The target was a plasmid stabilization protein from Aquimarina.

Target sequence: MVLKTALQFAKDFKSIKDVSLRHKVKHVLESLKTAKSVNDVPHFKKINGNDKAYKMGIGFYYLVGIITSEQEITLMRLLHRDQVLQVIKNT

Starting nanobody, numbered sequentially along the chain: EVQLVESGGGLVQPGGSLRLSCVGSGRIFDDNLVGWYRQAPGQEPEFLARILFDGSTDYADSVKGRFTISRDLAKSTVYLQMDYLKPEDTAVYYCNALIILLLGAAWGQGTQVTVSS

A model of the two together, with the target as the first chain:
């Protein structure tokens, strides 16, 4: 796939000091570049309510990506789980 | 709580124009992705346009050159300008915001657009 990165993703990645985690993220990026589809990359899951948004857990972080064309993904954010807010769902 | 409210739909003649608005609660659009989708009865939702938090835009081929997405962050509003409307553009139009900090999405309730002579 064609891989693009948003400016904020680059800032998120630079803020990570853990070398092991940085290597895991880079490995996922390489897997995305060689994949034919996001569905071929393990553990990517669609974000509910959006047909182009995907998330993957990497350590204590979430990688968030947007499919911008059939063979192109743009990486948006790399968020620590503690920054993730809980959506209140209707009962 | 995240809320999105669409407005600006209505009945328009072929070749006409409409401008849709999506008003979001707070500063929801500052760090989030916002897009427009439409759905005709019995069909899957169709992506139309999105604007990313860095201001870049993306369009479906079916609407390139006719539809323009824009935003006003101070008013927490995203717009869809629709020009040269065709009968096949008839659908309910939805605003969708990917709320990255929530790892989730919010939808508005939709606004009907009908293109008919």
């Amino acid at each position: 796939m064609v891989l693009k990165t948003a400016l904020q993703f680059a800032k998120d990645f630079k803020s990570i000091k853990d070398v092991s985690l940085r290597h895991k993220v880079k490995h996922v990026l390489e897997s995305l570049k060689t994949a034919k589809s996001v569905n071929d990359v393990p553990h990517f899951k669609k974000i509910n309510g959006n047909d182009k948004a995907y998330k993957m857990g990497i350590g204590f972080y979430y990688l968030v990506g947007i499919i911008t064309s059939e063979q192109e993904i743009t990486l948006m954010r790399l968020l620590h789980r503690d920054q993730v807010l809980q959506v209140i769902k209707n009962t | 709580e995240v809320q999105l409210v669409e407005s600006g739909g209505g009945l328009v003649q072929p070749g006409g124009s409409l401008r849709l608005s999506c008003v979001g609660s707070g500063r929801i659009f500052d760090d989030n992705l916002v897009g427009w989708y439409r759905q005709a009865p019995g069909q899957e939702p169709e992506f139309l346009a999105r604007i990313l938090f860095d201001g870049s835009t993306d369009y479906a081929d079916s609407v390139k050159g006719r539809f323009t997405i824009s935003r006003d962050l101070a008013k927490s509003t995203v717009y869809l300008q629709m020009d040269y409307l065709k009968p096949e553009d008839t659908a309910v139009y939805y605003c969708n915001a990917l709320i990255i900090l929530l790892l989730g999405a919010a939808w508005g309730q939709g606004t009907q657009v009908t293109v008919s002579s």

All structures and changes in binding were computed by a predictive model, not measured in the laboratory.

## Candidate 1

R50K/N96H replaced binder Arg50 in CDR2, which lay against target Lys52 and Ile66, and Asn96 in CDR3, which hydrogen-bonded to target Asn50 and the Gly49 backbone. Predicted binding trailed that of the parent sequence, the best design so far, and the swaps were dropped. No reliable binding geometry emerged. Histidine may have failed to reproduce the amide's hydrogen bonds, although neither swap was tested alone.

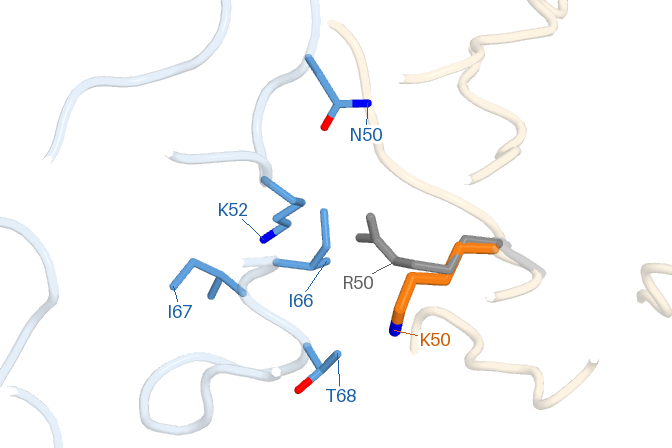
R50K overlaid on the parent pose, with the old side chain gray, the new one orange, and target residues including Lys52 and Ile66 blue. Dashes in these pictures mark polar contacts in a single prediction; the text goes by what most predictions agree on, which may be fewer bonds.

## Candidate 2

L103I altered a CDR3 leucine that rested on target Lys55, Tyr62 and Val84. With this swap present, the binder's hold was predicted to loosen, so the parent sequence stayed. The candidate could not be placed with confidence. Isoleucine branches closer to the backbone than leucine, which may have suited the loop less well in this sequence background.

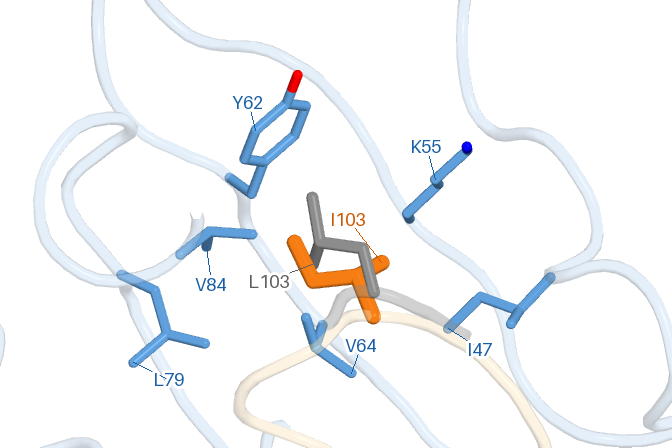
L103I beside target Lys55, Tyr62 and Val84.

## Candidate 3

L101S/L102R changed adjacent CDR3 leucines. Binder Leu101 touched target Leu79 and shared a backbone hydrogen bond with Leu85, while binder Leu102 contacted target Leu85 and Val87. The prediction placed the candidate below the parent sequence and left its contacts uncertain. A small polar residue and a charged one were probably a poor combination for this hydrophobic surface.

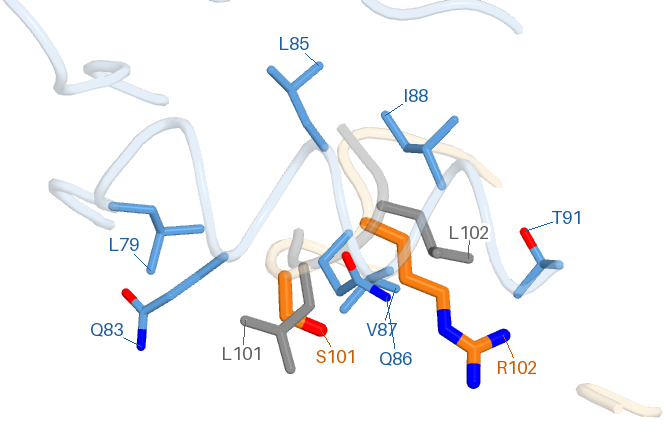
L101S/L102R with target Leu79, Leu85 and Val87.

## Candidate 4

L33H/R50W exchanged binder Leu33 in CDR1 and Arg50 in CDR2. Both had touched target Ile66, and the arginine also met target Lys52. Following these swaps, the modelled complex was less stable, and the parent sequence was kept. No dependable structure was obtained. Added polarity beside Ile66 or the bulk of tryptophan could have been responsible.

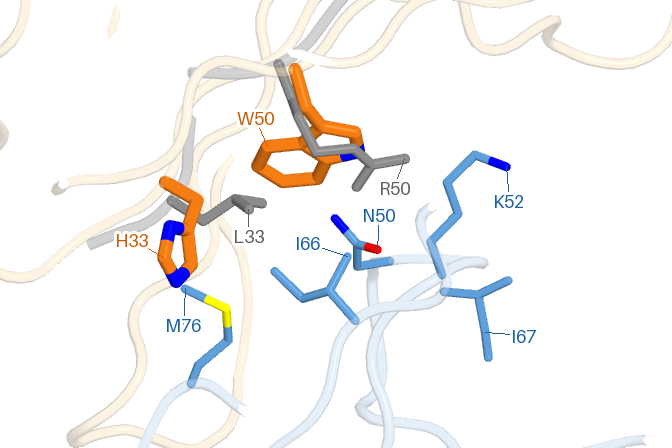
L33H/R50W near target Lys52 and Ile66.

## Candidate 5

I100W/L103W introduced tryptophans into CDR3, where Ile100 had contacted target Val64, Met76 and Arg77, and Leu103 had contacted target Lys55, Tyr62 and Val84. Computed binding fell short of that of the parent sequence. The new contacts could not be assigned, but one or both indole rings may have been too large for sites that accommodated aliphatic side chains.

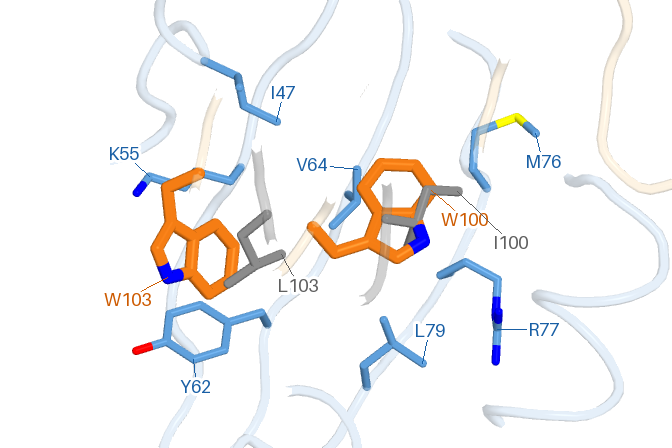
I100W/L103W among target Tyr62, Val64, Met76 and Arg77.

## Candidate 6

L33Y/L101F placed aromatic rings at binder Leu33, which touched target Ile66, and Leu101, which met target Leu79 and the Leu85 backbone. With both present, the binder's grip was expected to stay about the same, and the swaps were not carried forward.

Tyr33 still lay against target Ile66. Phe101 retained target Leu79 and reached Val87, but lacked the backbone hydrogen bond. Both positions appeared to tolerate a larger, mostly nonpolar side chain, though opposing effects may have cancelled.

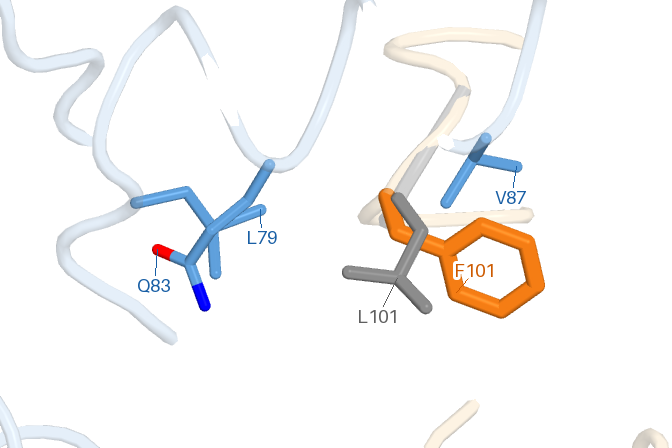
L101F alongside target Leu79, Gln83 and Val87.

## Candidate 7

L102F/A105G changed CDR3 residues Leu102, which contacted target Leu85 and Val87, and Ala105, which sat against target Gly49. The model ranked this pair below the parent sequence and gave no trustworthy arrangement of the complex. Glycine removes a methyl group and frees the backbone, which may have loosened the loop, or phenylalanine may have fitted poorly.

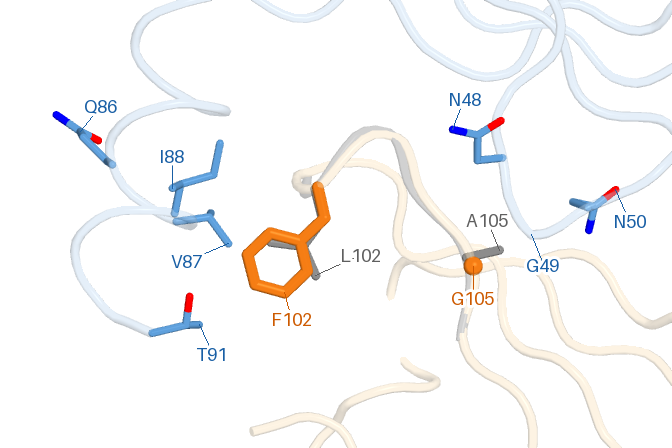
L102F/A105G with target Gly49, Val87 and Ile88.

## Candidate 8

I28L/A105S altered binder Ile28 in CDR1, which had no consistent target contact, and Ala105, which touched target Gly49. After these swaps, the predicted complex was more stable, and the candidate became the parent sequence.

Ser105 stayed against target Gly49 and added a hydrogen bond to its backbone. Leu28 still lacked a steady partner, while binder Leu101 gained contact with target Val87. A small hydroxyl suits the exposed backbone of a loop, making the new bond a plausible explanation, but its effect was not separated from that of I28L.

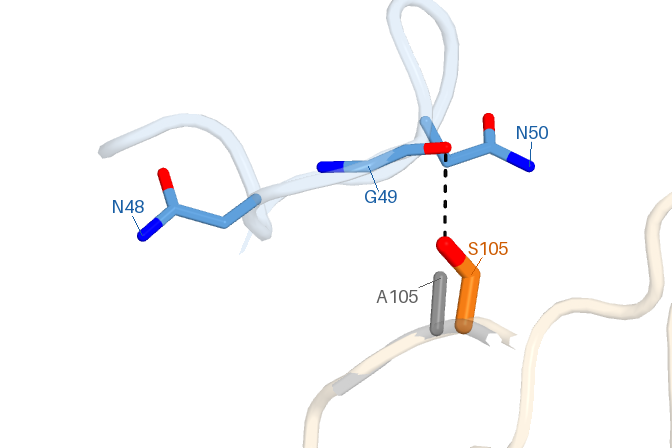
A105S beside target Asn48, Gly49 and Asn50.

## Candidate 9

L52F/L103I replaced binder Leu52 in CDR2, then touching target Ile66, and Leu103, which met target Lys55, Tyr62 and Val84. Predicted binding surpassed that of the parent sequence, and both swaps were retained.

Phe52 covered target Ile66 and Thr68, and neighbouring binder Phe53 gained target Ile66, Thr68 and Thr74. Ile103 kept the leucine's partners and added target Ile47, Val64 and Leu79. Broader packing across the target's strands probably helped. Because L103I alone had been unfavorable in candidate 2, either L52F outweighed its cost or the isoleucine fitted better in the altered background.

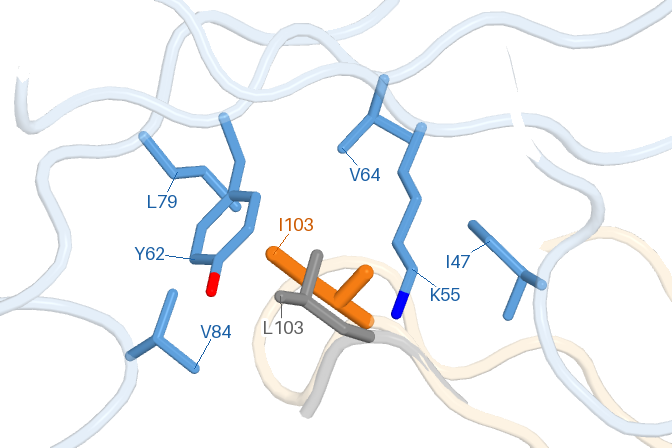
L103I among target Ile47, Tyr62, Val64 and Leu79.

## Candidate 10

L98Q/L101I changed CDR3 residues Leu98, which lay against target Ile47, Ala53 and Ile66, and Leu101, which touched target Leu79 and Val87. With this pair present, the binder's hold was predicted to loosen greatly, and the parent sequence stood. The binding geometry was unresolved. A polar amide in a nonpolar site was a likely liability, although altered branching at position 101 could also have contributed.

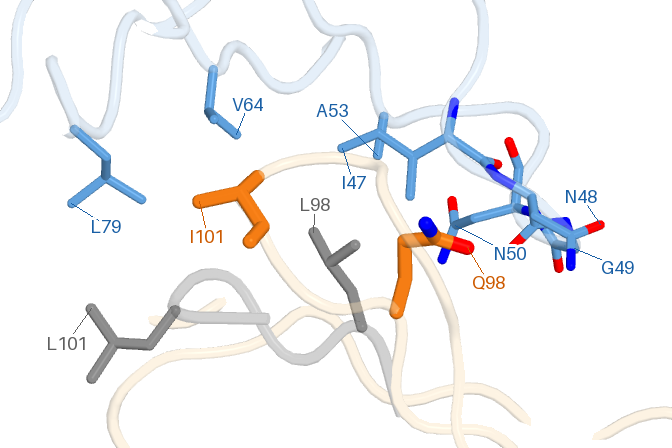
L98Q/L101I overlaid on the parent pose near target Ile47, Ala53 and Leu79.

## Candidate 11

L33V shortened the CDR1 leucine that by then contacted target Lys52 and Ile66. The calculation put the candidate far below the parent sequence, with no credible placement on the target. Since tyrosine had been tolerated here in candidate 6, the position seemed to need a side chain long enough to reach target Ile66, and valine may have fallen short.

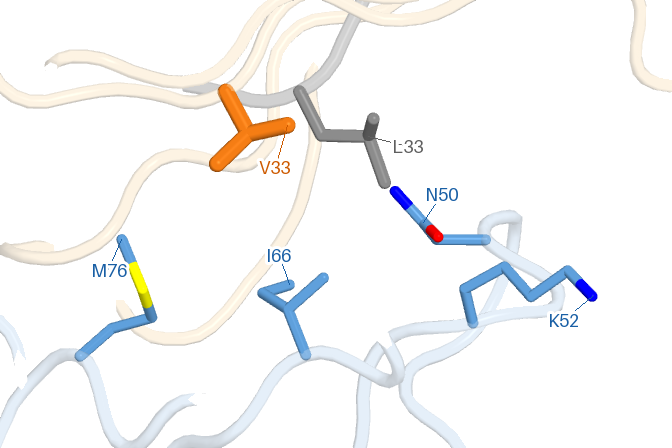
L33V with target Lys52 and Ile66.

## Candidate 12

D30S removed a negative charge from CDR1 at Asp30, which made no persistent contact with the target. Following this swap, the modelled complex was far more stable, and the candidate became the parent sequence.

Ser30 likewise had no regular partner, so direct contacts did not explain the gain. Elsewhere, binder Leu28, Phe52 and Ser105 gained packing against target Val87, Lys52 and Gly49, respectively. Losing the carboxylate may have let CDR1 settle differently, with effects that spread across the interface.

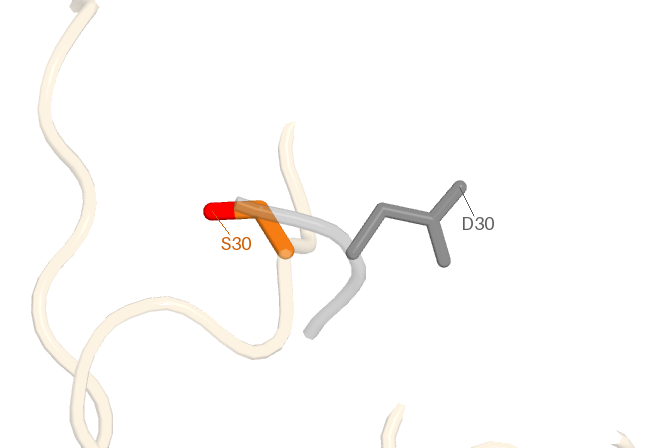
D30S, with no target residue close enough to be drawn.

## Candidate 13

I103W enlarged the CDR3 isoleucine surrounded by target Ile47, Lys55, Tyr62, Val64 and Val84. Computed binding lagged far behind that of the parent sequence, and the swap was discarded. Although no reliable structure was available, this single change suggested that the site had room for a compact aliphatic group but not for a rigid indole.

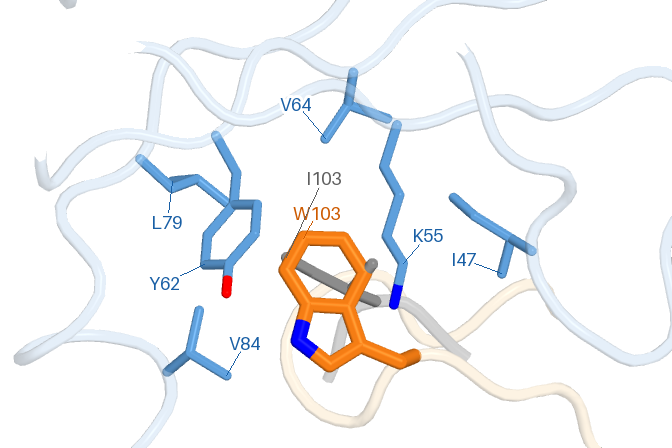
I103W among target Ile47, Lys55, Tyr62, Val64 and Val84.

## Candidate 14

N32P/D54E replaced Asn32 in CDR1, which grazed target Ile66 and Met76, and Asp54 in CDR2, which had marginal contact with target Thr68. With these swaps in place, the binder's hold was expected to weaken, so neither was kept.

Pro32 had no lasting target contact, and Glu54 still only brushed Thr68. Binder Asn96 gained a hydrogen bond to the target Gly49 backbone, whereas binder Ile100 lost target Val64. Proline may have constrained CDR1 and shifted the adjoining packing, but the two swaps were not tested separately.

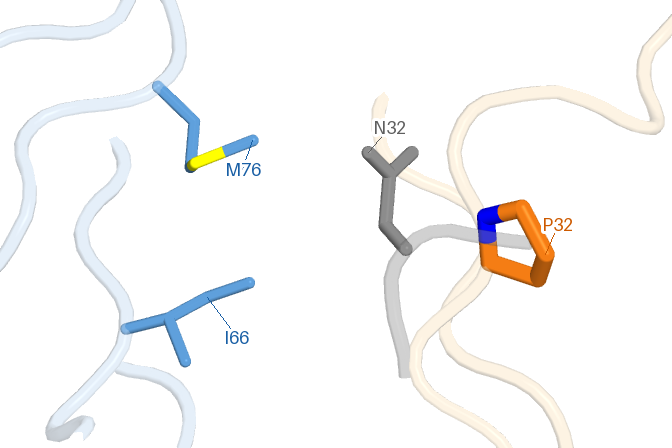
N32P near target Ile66 and Met76.

## Candidate 15

L98Y exchanged the CDR3 leucine seated against target Ile47, Ala53 and Ile66. The prediction placed it far below the parent sequence and did not establish where the tyrosine lay. Together with the glutamine in candidate 10, this result suggested a snug nonpolar site with little tolerance for polar groups or extra bulk.

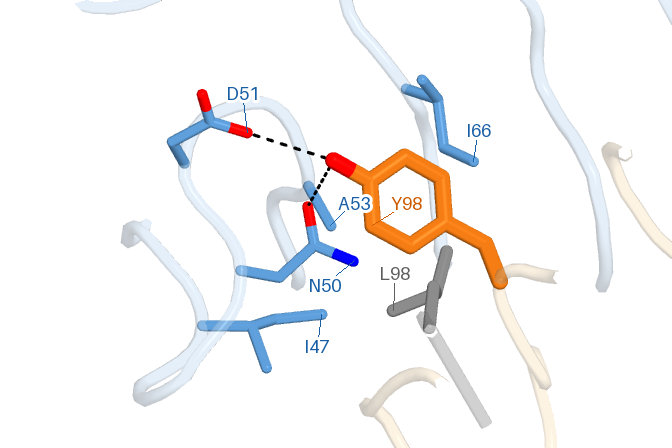
L98Y beside target Ile47, Ala53 and Ile66.

## Candidate 16

I100W/L102K altered CDR3 residues Ile100, which contacted target Val64, Met76 and Arg77, and Leu102, which then rested on target Val87 and Ile88. After these swaps, the computed complex was much less stable, and the parent sequence remained. The contacts were indeterminate. Bulk at position 100 and positive charge at 102 had each appeared in an earlier unfavorable pair, and either could have disrupted hydrophobic packing.

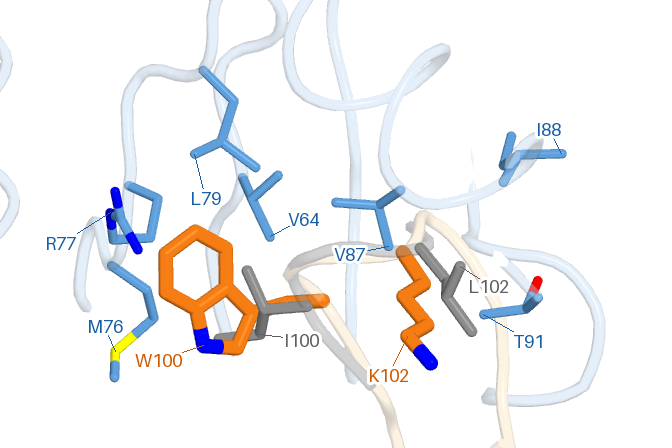
I100W/L102K overlaid on the parent pose with target Val64, Met76, Val87 and Ile88.

## Candidate 17

L28F/F53K replaced Leu28 in CDR1, which touched target Val87, and Phe53 in CDR2, which spanned target Ile66, Thr68, Thr74 and Met76. Predicted binding fell far short of that of the parent sequence, and the pair was dropped. The model settled on no convincing complex. A flexible, charged lysine probably covered the strand surface less well than a flat ring, though crowding by Phe28 remained possible.

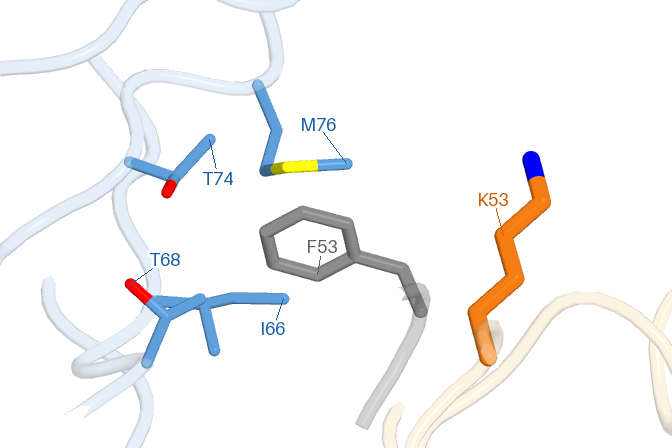
F53K with target Ile66, Thr68, Thr74 and Met76.

## Resulting design and target preferences

Candidate 12 was the best design overall. It carried I28L/D30S/L52F/L103I/A105S, and its predicted binding far exceeded that of the starting nanobody, with a confidently modelled interface.

Final sequence: EVQLVESGGGLVQPGGSLRLSCVGSGRLFSDNLVGWYRQAPGQEPEFLARIFFDGSTDYADSVKGRFTISRDLAKSTVYLQMDYLKPEDTAVYYCNALIILLIGSAWGQGTQVTVSS

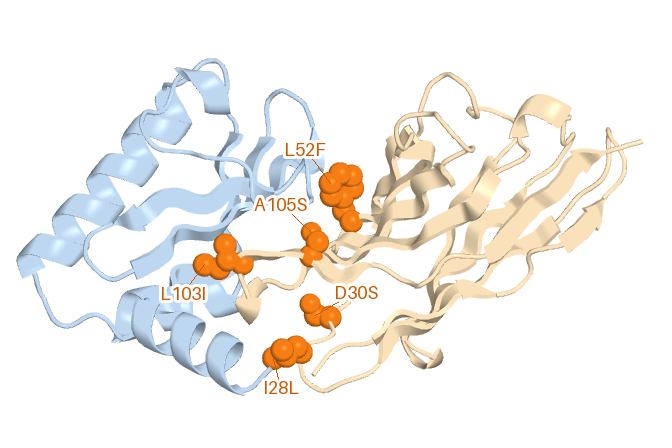
The whole final complex, with the target pale blue, the binder pale orange, and side chains that differ from the start as orange spheres.

The predictions favored a hydrophobic CDR3 built from medium-sized aliphatic residues. Binder Leu98, Ile100 and Ile103 covered the target surface around Ile47, Val64, Ile66 and Met76, while Leu101 and Leu102 reached target Leu79 and the helical Val87 and Ile88. Isoleucine at 103 was favored only alongside other swaps. At the polar edge, a small hydrogen-bonding residue, Ser105, engaged the backbone of target Asn48 and Gly49.

Outside CDR3, the preferred design laid aromatic Phe52 and Phe53 over target Ile66 and Thr68, and Arg50 formed a salt bridge with target Asp51 despite the nearby positive charge of Lys52. In CDR1, it had leucine at 28 against target Val87, enough length at 33 to reach target Ile66, and serine in place of aspartate at 30.

The clearest things to avoid were valine at binder position 33, tyrosine at 98 and tryptophan at 103. On the weaker evidence of paired swaps, the predictions also favored keeping proline out of position 32, tryptophan out of 100, and polar or charged side chains out of 53, 98, 101 and 102.